# Reshaping a nanobody against an Ideonella copper-binding protein

A histidine sits on one strand of the target, a copper-binding protein from Ideonella, at a site that spans several strands and their neighboring loops. The binder is a nanobody, numbered sequentially along its chain rather than by an antibody scheme.

Target sequence, possibly a single domain: MHVLPRRHLIQATGGSLALLACGLSLAHGSQLGDLTLDHPYAIPSAPGTTEGFAYLRLLRNSGRQTDRLLGGHTPVASAVLIQQREAQTWRSVDGLPIAAQSELPLRHDGAWRLSLQGLKAPLQAGDRFPLTLRFERSGSIELRVWVQQPRHTAA

Starting nanobody: QVQLQESGGGLVQAGGSLRLSCAGSGRTSSIYPWAWFRQAPGKEREFVSSIFWDDGSTVYRDSVKGRFTIARDNAANAVYLQMNSLKPEDTAVYYCAADLYGGVSLYWGQGTQVTVSS

Structure prediction before any mutation:
């Protein structure tokens, strides 16, 4: 009789390896219910300003109902405003709808941005910071935002 | 639900001082960072100053740094903005805002008018 239950040892090691793999795969994109939040980033802030901006390469809603970004929070700033480009200026809005079965770019050269008001310190290339976003249907998610130069040459 | 009420605005000559107050009600526990914004006619609302509840750190827009001081009174559930060396360009409606538990929405007060005459 030589059947040792290796499952107890494999379960402990297998769980640890699975957690490590999941943590690494979340570094570039995140999933929240039917939403995919791809590549959260920010750009370096201008000297002498307390305002910064955060973006997503893409926000996808693969669900069957419209969802809505309601707001956000970050410990590096006093407030997060959702802003829509209006002609040659920006207007703060109460929410950003994401239609069912659609994709919405929130890039630095697009029609939407997240304005970080009252930064504690300037955003510098290479910085990383947490940003929590709240959605009406899907709930909340904490993203790790990377501060980097905008990618105009990425095609 | 949180309600914010600003007070302390008025008319003052350049070089003068005012103290704005923002009182919170509805929830007696701390409101995460409290901020002052201001809006002059025809302009966008702009950030002025804030105080973080958790570590007490403060932020000031560059144009008010050294002239304005933000402070918090936890017992009164209030935040104050001491405005010294006022200039005509400080003329605006001043709004108090608070971010509650990661910003489902910012809560805004009704605003208080500050007018600085030259």
């Amino acid at each position: 009789m030589h059947v040792l239950p290796r499952r107890h040892l494999i379960q402990a090691t297998g769980g640890s390896l699975a957690l490590l793999a999941c943590g690494l795969s979340l570094a570039h994109g995140s999933q929240l219910g039917d939403l995919t939040l791809d590549h959260p980033y920010a750009i370096p802030s201008a000297p002498g300003t307390t305002e910064g901006f955060a973006y997503l390469r893409l926000l996808r809603n693969s669900g069957r109902q419209t969802d809505r970004l309601l707001g956000g929070h970050t410990p590096v700033a006093s407030a997060v405003l959702i802003q829509q480009r209006e002609a040659q200026t920006w207007r703060s809005v109460d929410g950003l709808p994401i239609a069912a079965q659609s994709e919405l770019p929130l890039r630095h050269d697009g029609a939407w941005r997240l304005s970080l008001q009252g930064l504690k310190a300037p955003l510098q290339a290479g910085d990383r910071f947490p940003l929590t976003l709240r959605f009406e249907r899907s709930g909340s998610i904490e993203l790790r935002v990377w501060v980097q130069q905008p990618r105009h040459t990425a095609a | 639900q949180v309600q914010l009420q600003e007070s302390g605005g008025g008319l003052v000559q350049a070089g003068g001082s005012l103290r704005l107050s923002c009182a919170g009600s509805g929830r007696t526990s701390s409101i995460y960072p409290w901020a002052w914004f201001r809006q002059a006619p025809g302009k966008e609302r702009e950030f002025v100053s804030s105080i973080f509840w958790d570590d007490g750190s403060t932020v000031y827009r560059d144009s008010v740094k050294g002239r304005f001081t933000i402070a918090r009174d936890n017992a009164a559930n209030a935040v104050y903005l001491q405005m010294n060396s006022l200039k005509p360009e400080d003329t605006a409606v001043y709004y108090c805002a608070a971010d509650l538990y990661g910003g489902v929405s910012l809560y805004w007060g009704q605003g208080t008018q500050v007018t600085v005459s030259s």

Every structure here is computed, and every effect comes from rating a predicted interface, not from measurement. Each mutant is compared with its parent, the best design so far.

## Phe52 to Gln

The binder's Phe52, in CDR2, rests against the target's Ala77, Ser78 and Lys120. Is glutamine a predicted upgrade?

No, it's a steep downgrade. Gln52 only grazes Lys120. The binder's Glu44 reaches target Trp90, but Asp55 loses its salt bridge to Lys120 and Asp99 its hydrogen bond to target His73. A flexible, polar side chain probably cannot replace the ring's broad packing surface.

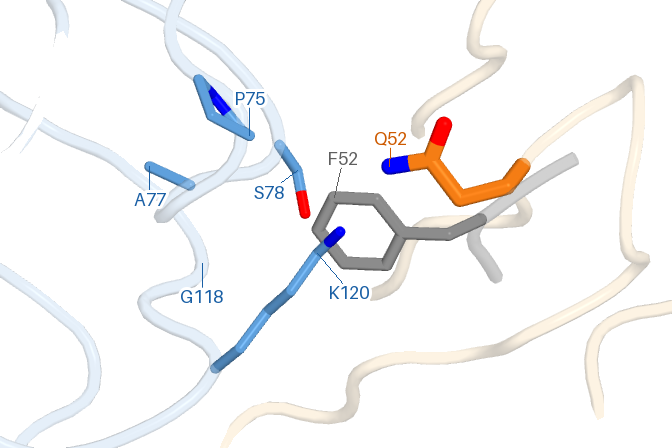
Phe52 to Gln near target Ala77, Ser78 and Lys120, with the old side chain gray, the new one orange and the target's residues blue. Only one of the repeated predictions is pictured each time, with dashes for its possible hydrogen bonds; the text follows the consensus of the predictions, so the two can differ.

## Ser50 to Pro, Leu106 to Ile

The binder's Ser50, in CDR2, hydrogen-bonds to target Ser78, while Leu106, in CDR3, leans on Ala79. With proline and isoleucine, does predicted binding go up, down or stay flat?

Far down. No reliable bound arrangement emerges. Proline lacks serine's hydroxyl and constrains the backbone, making it the likelier cause, though this pair cannot separate the replacements.

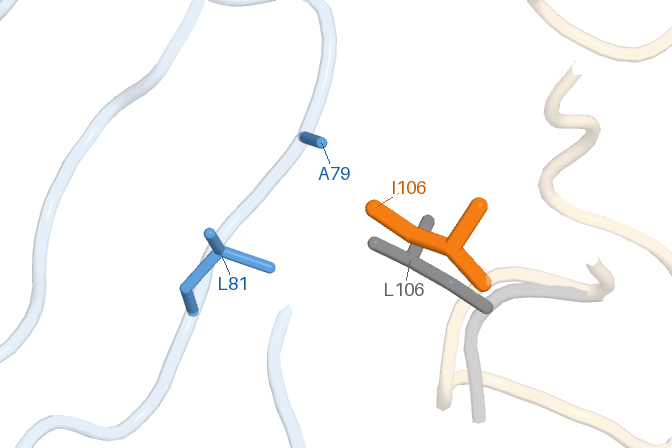
Leu106 to Ile, laid onto the parent's pose, beside target Ala79 and Leu81.

## Trp53 to Val

The binder's Trp53, in CDR2, has no lasting contact with the target. Is the valine mutant worth pursuing?

Yes, it is predicted to bind better and becomes the parent. Val53 makes no steady contact either, but the binder's Tyr32 now packs against target Pro75 and hydrogen-bonds to its backbone, while Ser105 bonds to target Arg134. Removing bulk may let the neighboring loops settle differently.

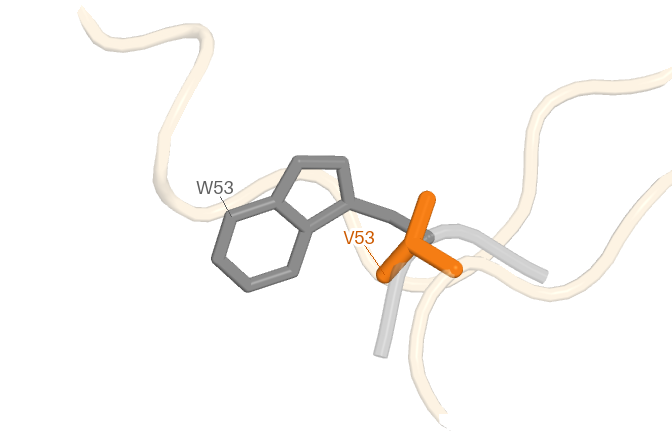
Trp53 to Val, with no target residue close enough to draw.

## Pro33 to Asn, Ser57 to Asp

The binder's Pro33, in CDR1, sits against target Ser78, and Ser57, in CDR2, brushes Lys120. How do asparagine and aspartate affect predicted binding?

Very negatively. Asn33 merely skims Ala77 and Ser78. Asp57 forms a salt bridge with Lys120, but the binder's Asp54 loses its own. Trading one bridge for another may gain nothing while packing loosens, although neither replacement is tested alone.

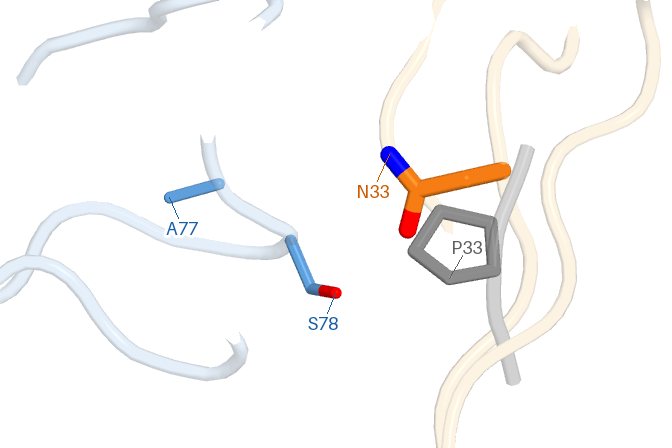
Pro33 to Asn beside target Ala77 and Ser78.

## Asp99 to Thr

The binder's Asp99, in CDR3, packs against target His73 and hydrogen-bonds to it. If the binder carried threonine, would predicted binding get stronger?

Yes, it would, and this replacement is kept. Thr99 only lightly touches His73 and Ser78. The binder's Val59 gains packing with target Leu119, and Val104 with Gly71, while the Tyr32 contacts with Pro75 and the Asp54 salt bridge disappear. These mixed changes don't explain the gain, though a neutral side chain may be easier to bury.

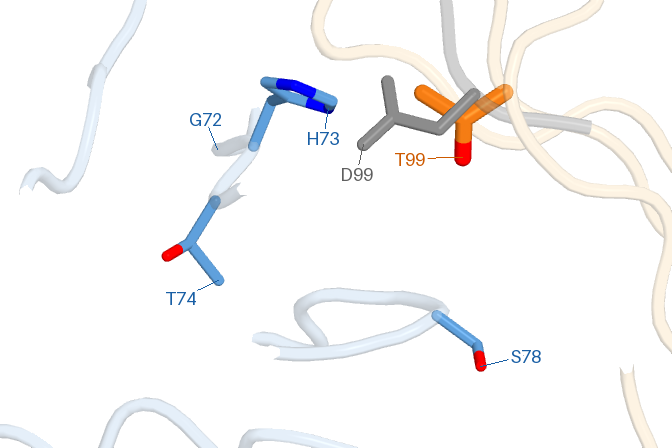
Asp99 to Thr near target His73 and Ser78.

## Val53 to Trp

The binder's Val53 makes no steady target contact. Is a mutant with tryptophan restored predicted to bind worse than the parent?

Yes, worse. Trp53 still finds no lasting partner, and the binder's Val59 loses its packing with target Leu119. Valine is now favored in two backgrounds, presumably through an indirect effect on loop shape.

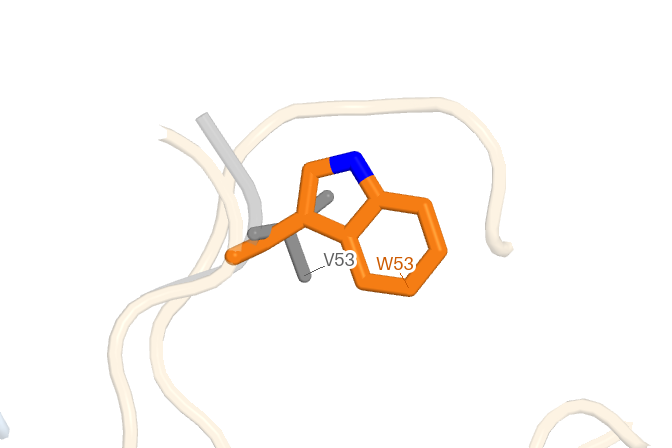
Val53 to Trp, with no target residue within drawing range.

## Ser50 to Phe, Val104 to Tyr

The binder's Ser50 hydrogen-bonds to target Ser78. Val104, in CDR3, lies against Gly71, Gly72, Thr132 and Arg134, with a backbone-to-backbone bond to Gly72. Are phenylalanine and tyrosine a predicted upgrade?

No, they are a severe downgrade, and the mutant has no dependable pose. Either ring could crowd the interface.

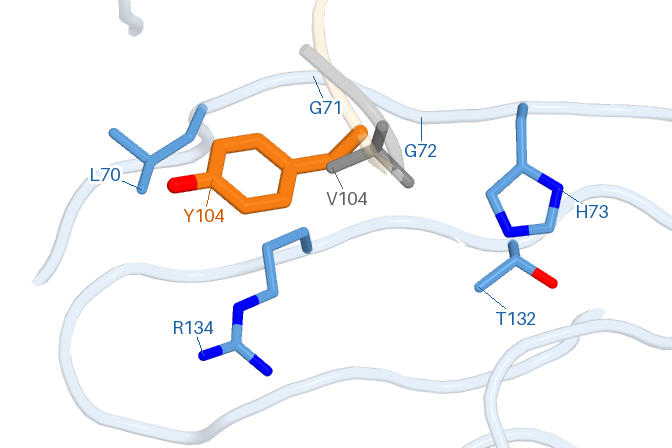
Val104 to Tyr near target Gly71, Gly72, Thr132 and Arg134.

## Ser50 to Phe

Here only the binder's Ser50, the hydrogen-bond partner of target Ser78, changes. With phenylalanine, is predicted binding up, down or flat?

Sharply down, again without a trustworthy pose. This replacement suffices to explain the previous drop, leaving Tyr104 unjudged. Like proline, phenylalanine removes the hydroxyl, so the position seems to need a small hydrogen-bonding side chain.

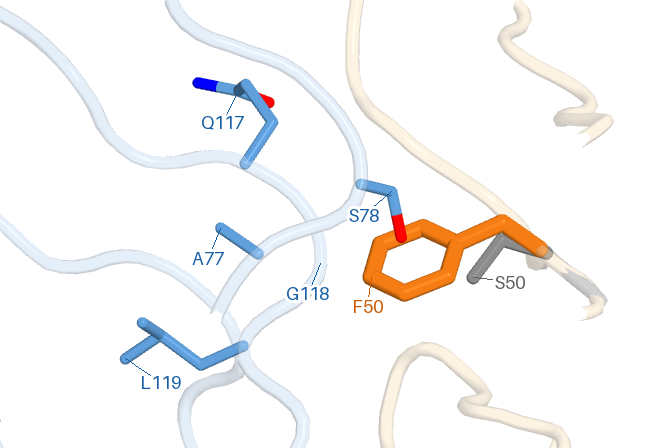
Ser50 to Phe, laid onto the parent's pose, near target Ser78, Gln117 and Gly118.

## Phe52 to Trp

The binder's Phe52 covers target Ala77, Ser78 and Lys120. Is the tryptophan mutant worth pursuing?

Not for predicted binding, which is essentially unchanged, so phenylalanine stays. Trp52 keeps those contacts and adds Pro75. Set beside the glutamine result, this suggests that an aromatic face matters more than extra size.

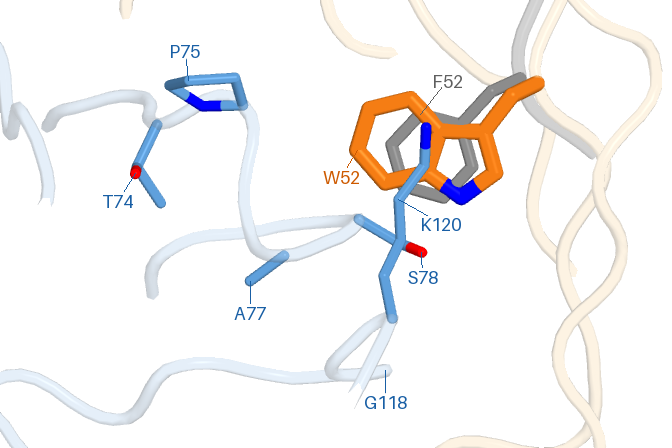
Phe52 to Trp beside target Pro75, Ala77, Ser78 and Lys120.

## Tyr32 to Ala, Asp55 to Gln

The binder's Tyr32, in CDR1, packs against target His73, and Asp55, in CDR2, forms a salt bridge with Lys120. How do alanine and glutamine affect predicted binding?

Negatively, by a wide margin. Neither new residue holds a steady contact. Losing a ring and a charge pair together plausibly explains the drop, but their shares are unknown.

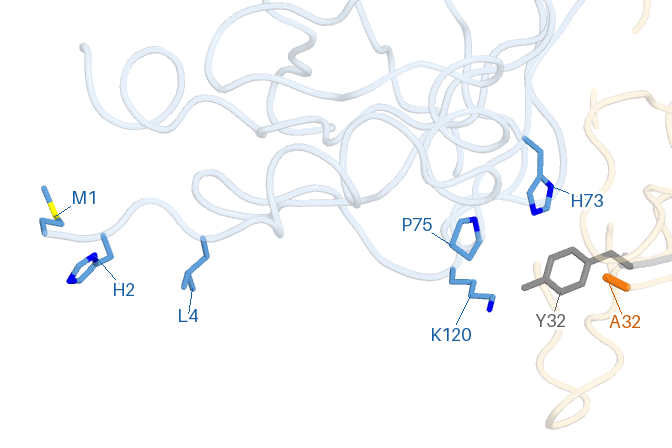
Tyr32 to Ala near target His73 and Pro75.

## Val59 to Tyr

The binder's Val59, in CDR2, nestles against target Thr50, Gly118 and Leu119. If it were tyrosine, would predicted binding strengthen?

No, it would weaken. Tyr59 lies against Lys120 instead, while the binder's Phe52 loses Ala77 and Asp55 loses its salt bridge. The ring seems too large for valine's niche and probably disturbs its neighbors.

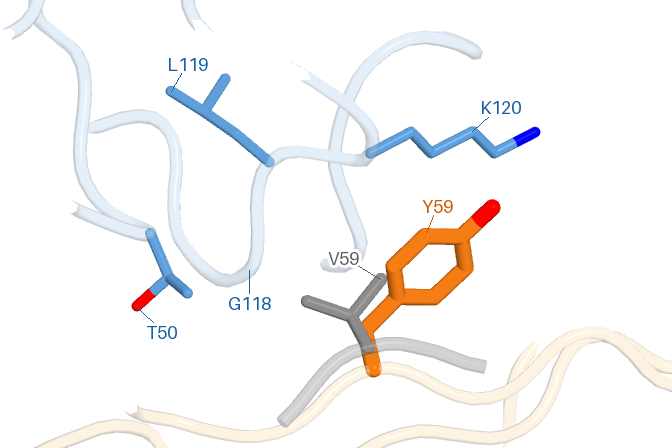
Val59 to Tyr near target Thr50, Gly118, Leu119 and Lys120.

## Pro33 to Ala, Gly103 to Arg

The binder's Pro33 rests on target Ser78, and Gly103, in CDR3, grazes His73. With alanine and arginine, is predicted binding worse than the parent's?

No, it's better, and both replacements carry forward. Ala33 still packs against Ser78, and Arg103 makes a backbone hydrogen bond with target Arg134. The binder's Tyr32 packs against Thr74 and bonds to its backbone, and Thr99 bonds to the backbone of Ser78. Val104 loses packing with Gly71 and Arg134, and Leu106 with Ala79. The new hydrogen bonds may outweigh those losses, but neither replacement can be credited alone.

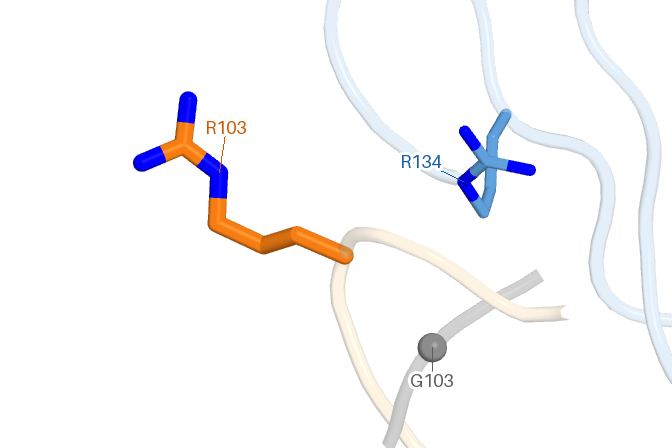
Gly103 to Arg beside target Arg134.

## Gly102 to His

The binder's Gly102, in CDR3, brushes target His73 and Arg134. Is histidine a predicted upgrade?

No, it's a sideways move, and glycine stays. His102 only skims Arg134, so the added ring apparently finds little to hold.

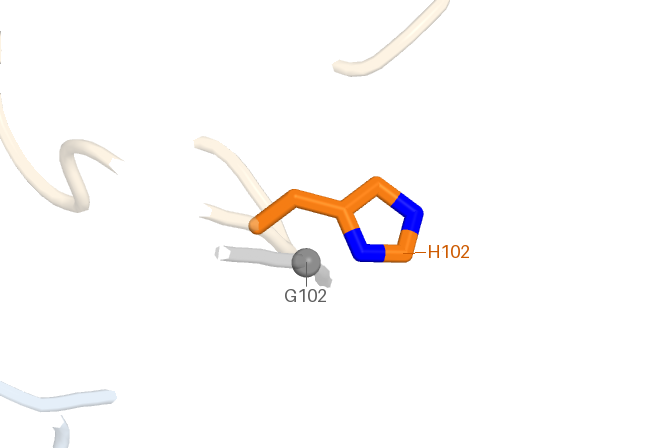
Gly102 to His, with no target residue near enough to draw.

## Tyr101 to Thr, Val104 to Leu

In the binder's CDR3, Tyr101 packs against target His73, while Val104 now just grazes Arg134. With threonine and leucine, is predicted binding up, down or flat?

Flat, so the parent stands. Thr101 has no steady contact, but Leu104 reaches His73, Thr132, Leu133 and Arg134, and the binder's Leu106 regains Ala79. The gains and the loss may cancel.

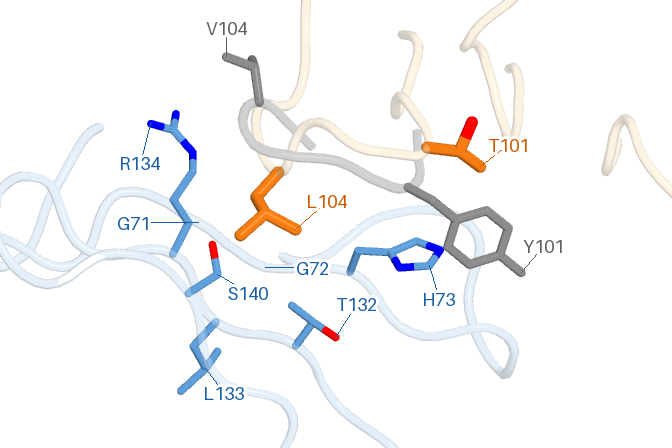
Tyr101 to Thr and Val104 to Leu near target His73, Thr132, Leu133 and Arg134.

## Leu106 to Ile

The binder's Leu106 lightly touches target Ala79, Val80 and Leu81. Is the isoleucine mutant worth pursuing?

Not for predicted binding, which stays about the same. Ile106 only brushes Ala79. This tolerance, though in a later parent, points toward Pro50 as the cause of the earlier paired drop.

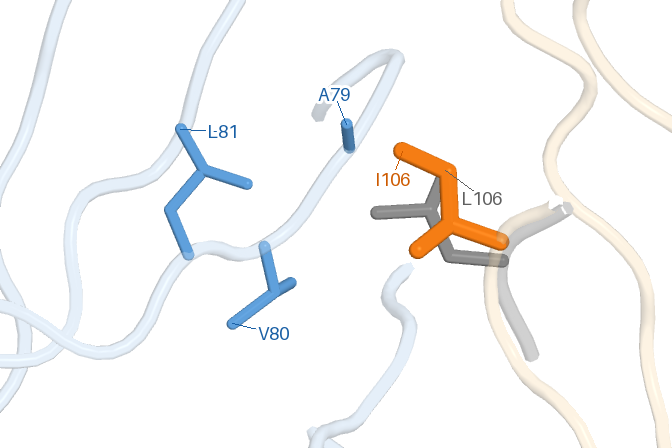
Leu106 to Ile beside target Ala79, Val80 and Leu81.

## What does this target want from a binder?

The best design carries Pro33 to Ala, Trp53 to Val, Asp99 to Thr and Gly103 to Arg. Its interface is confidently modelled, and it is predicted to bind far better than the starting nanobody.

Final nanobody: QVQLQESGGGLVQAGGSLRLSCAGSGRTSSIYAWAWFRQAPGKEREFVSSIFVDDGSTVYRDSVKGRFTIARDNAANAVYLQMNSLKPEDTAVYYCAATLYGRVSLYWGQGTQVTVSS

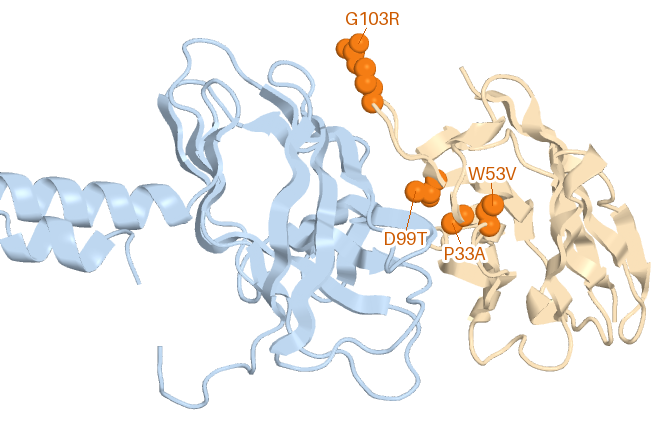
The final complex, with the target pale blue, the binder pale orange and side chains that differ from the start as orange spheres.

Around target Ser78, the predictions favor a small hydroxyl at binder position 50, an aromatic ring at 52, neutral threonine at 99 and, tested only alongside Arg103, alanine at 33. Target Lys120 pairs with the binder's Asp54 and Asp55. Compact Val59 suits target Thr50 and Gly118, and framework Phe37 and Phe47 pack against target Gln117.

The binder's Tyr32 and Tyr101 cover target His73, while Arg103 makes its backbone bond with Arg134. Binder positions 102 and 106 tolerate the replacements tried.

The predictions disfavor giving up Ser50, putting glutamine at 52, placing large rings at 53 or 59, and removing Tyr32 and Asp55 together. An added contact or salt bridge does not by itself bring stronger predicted binding.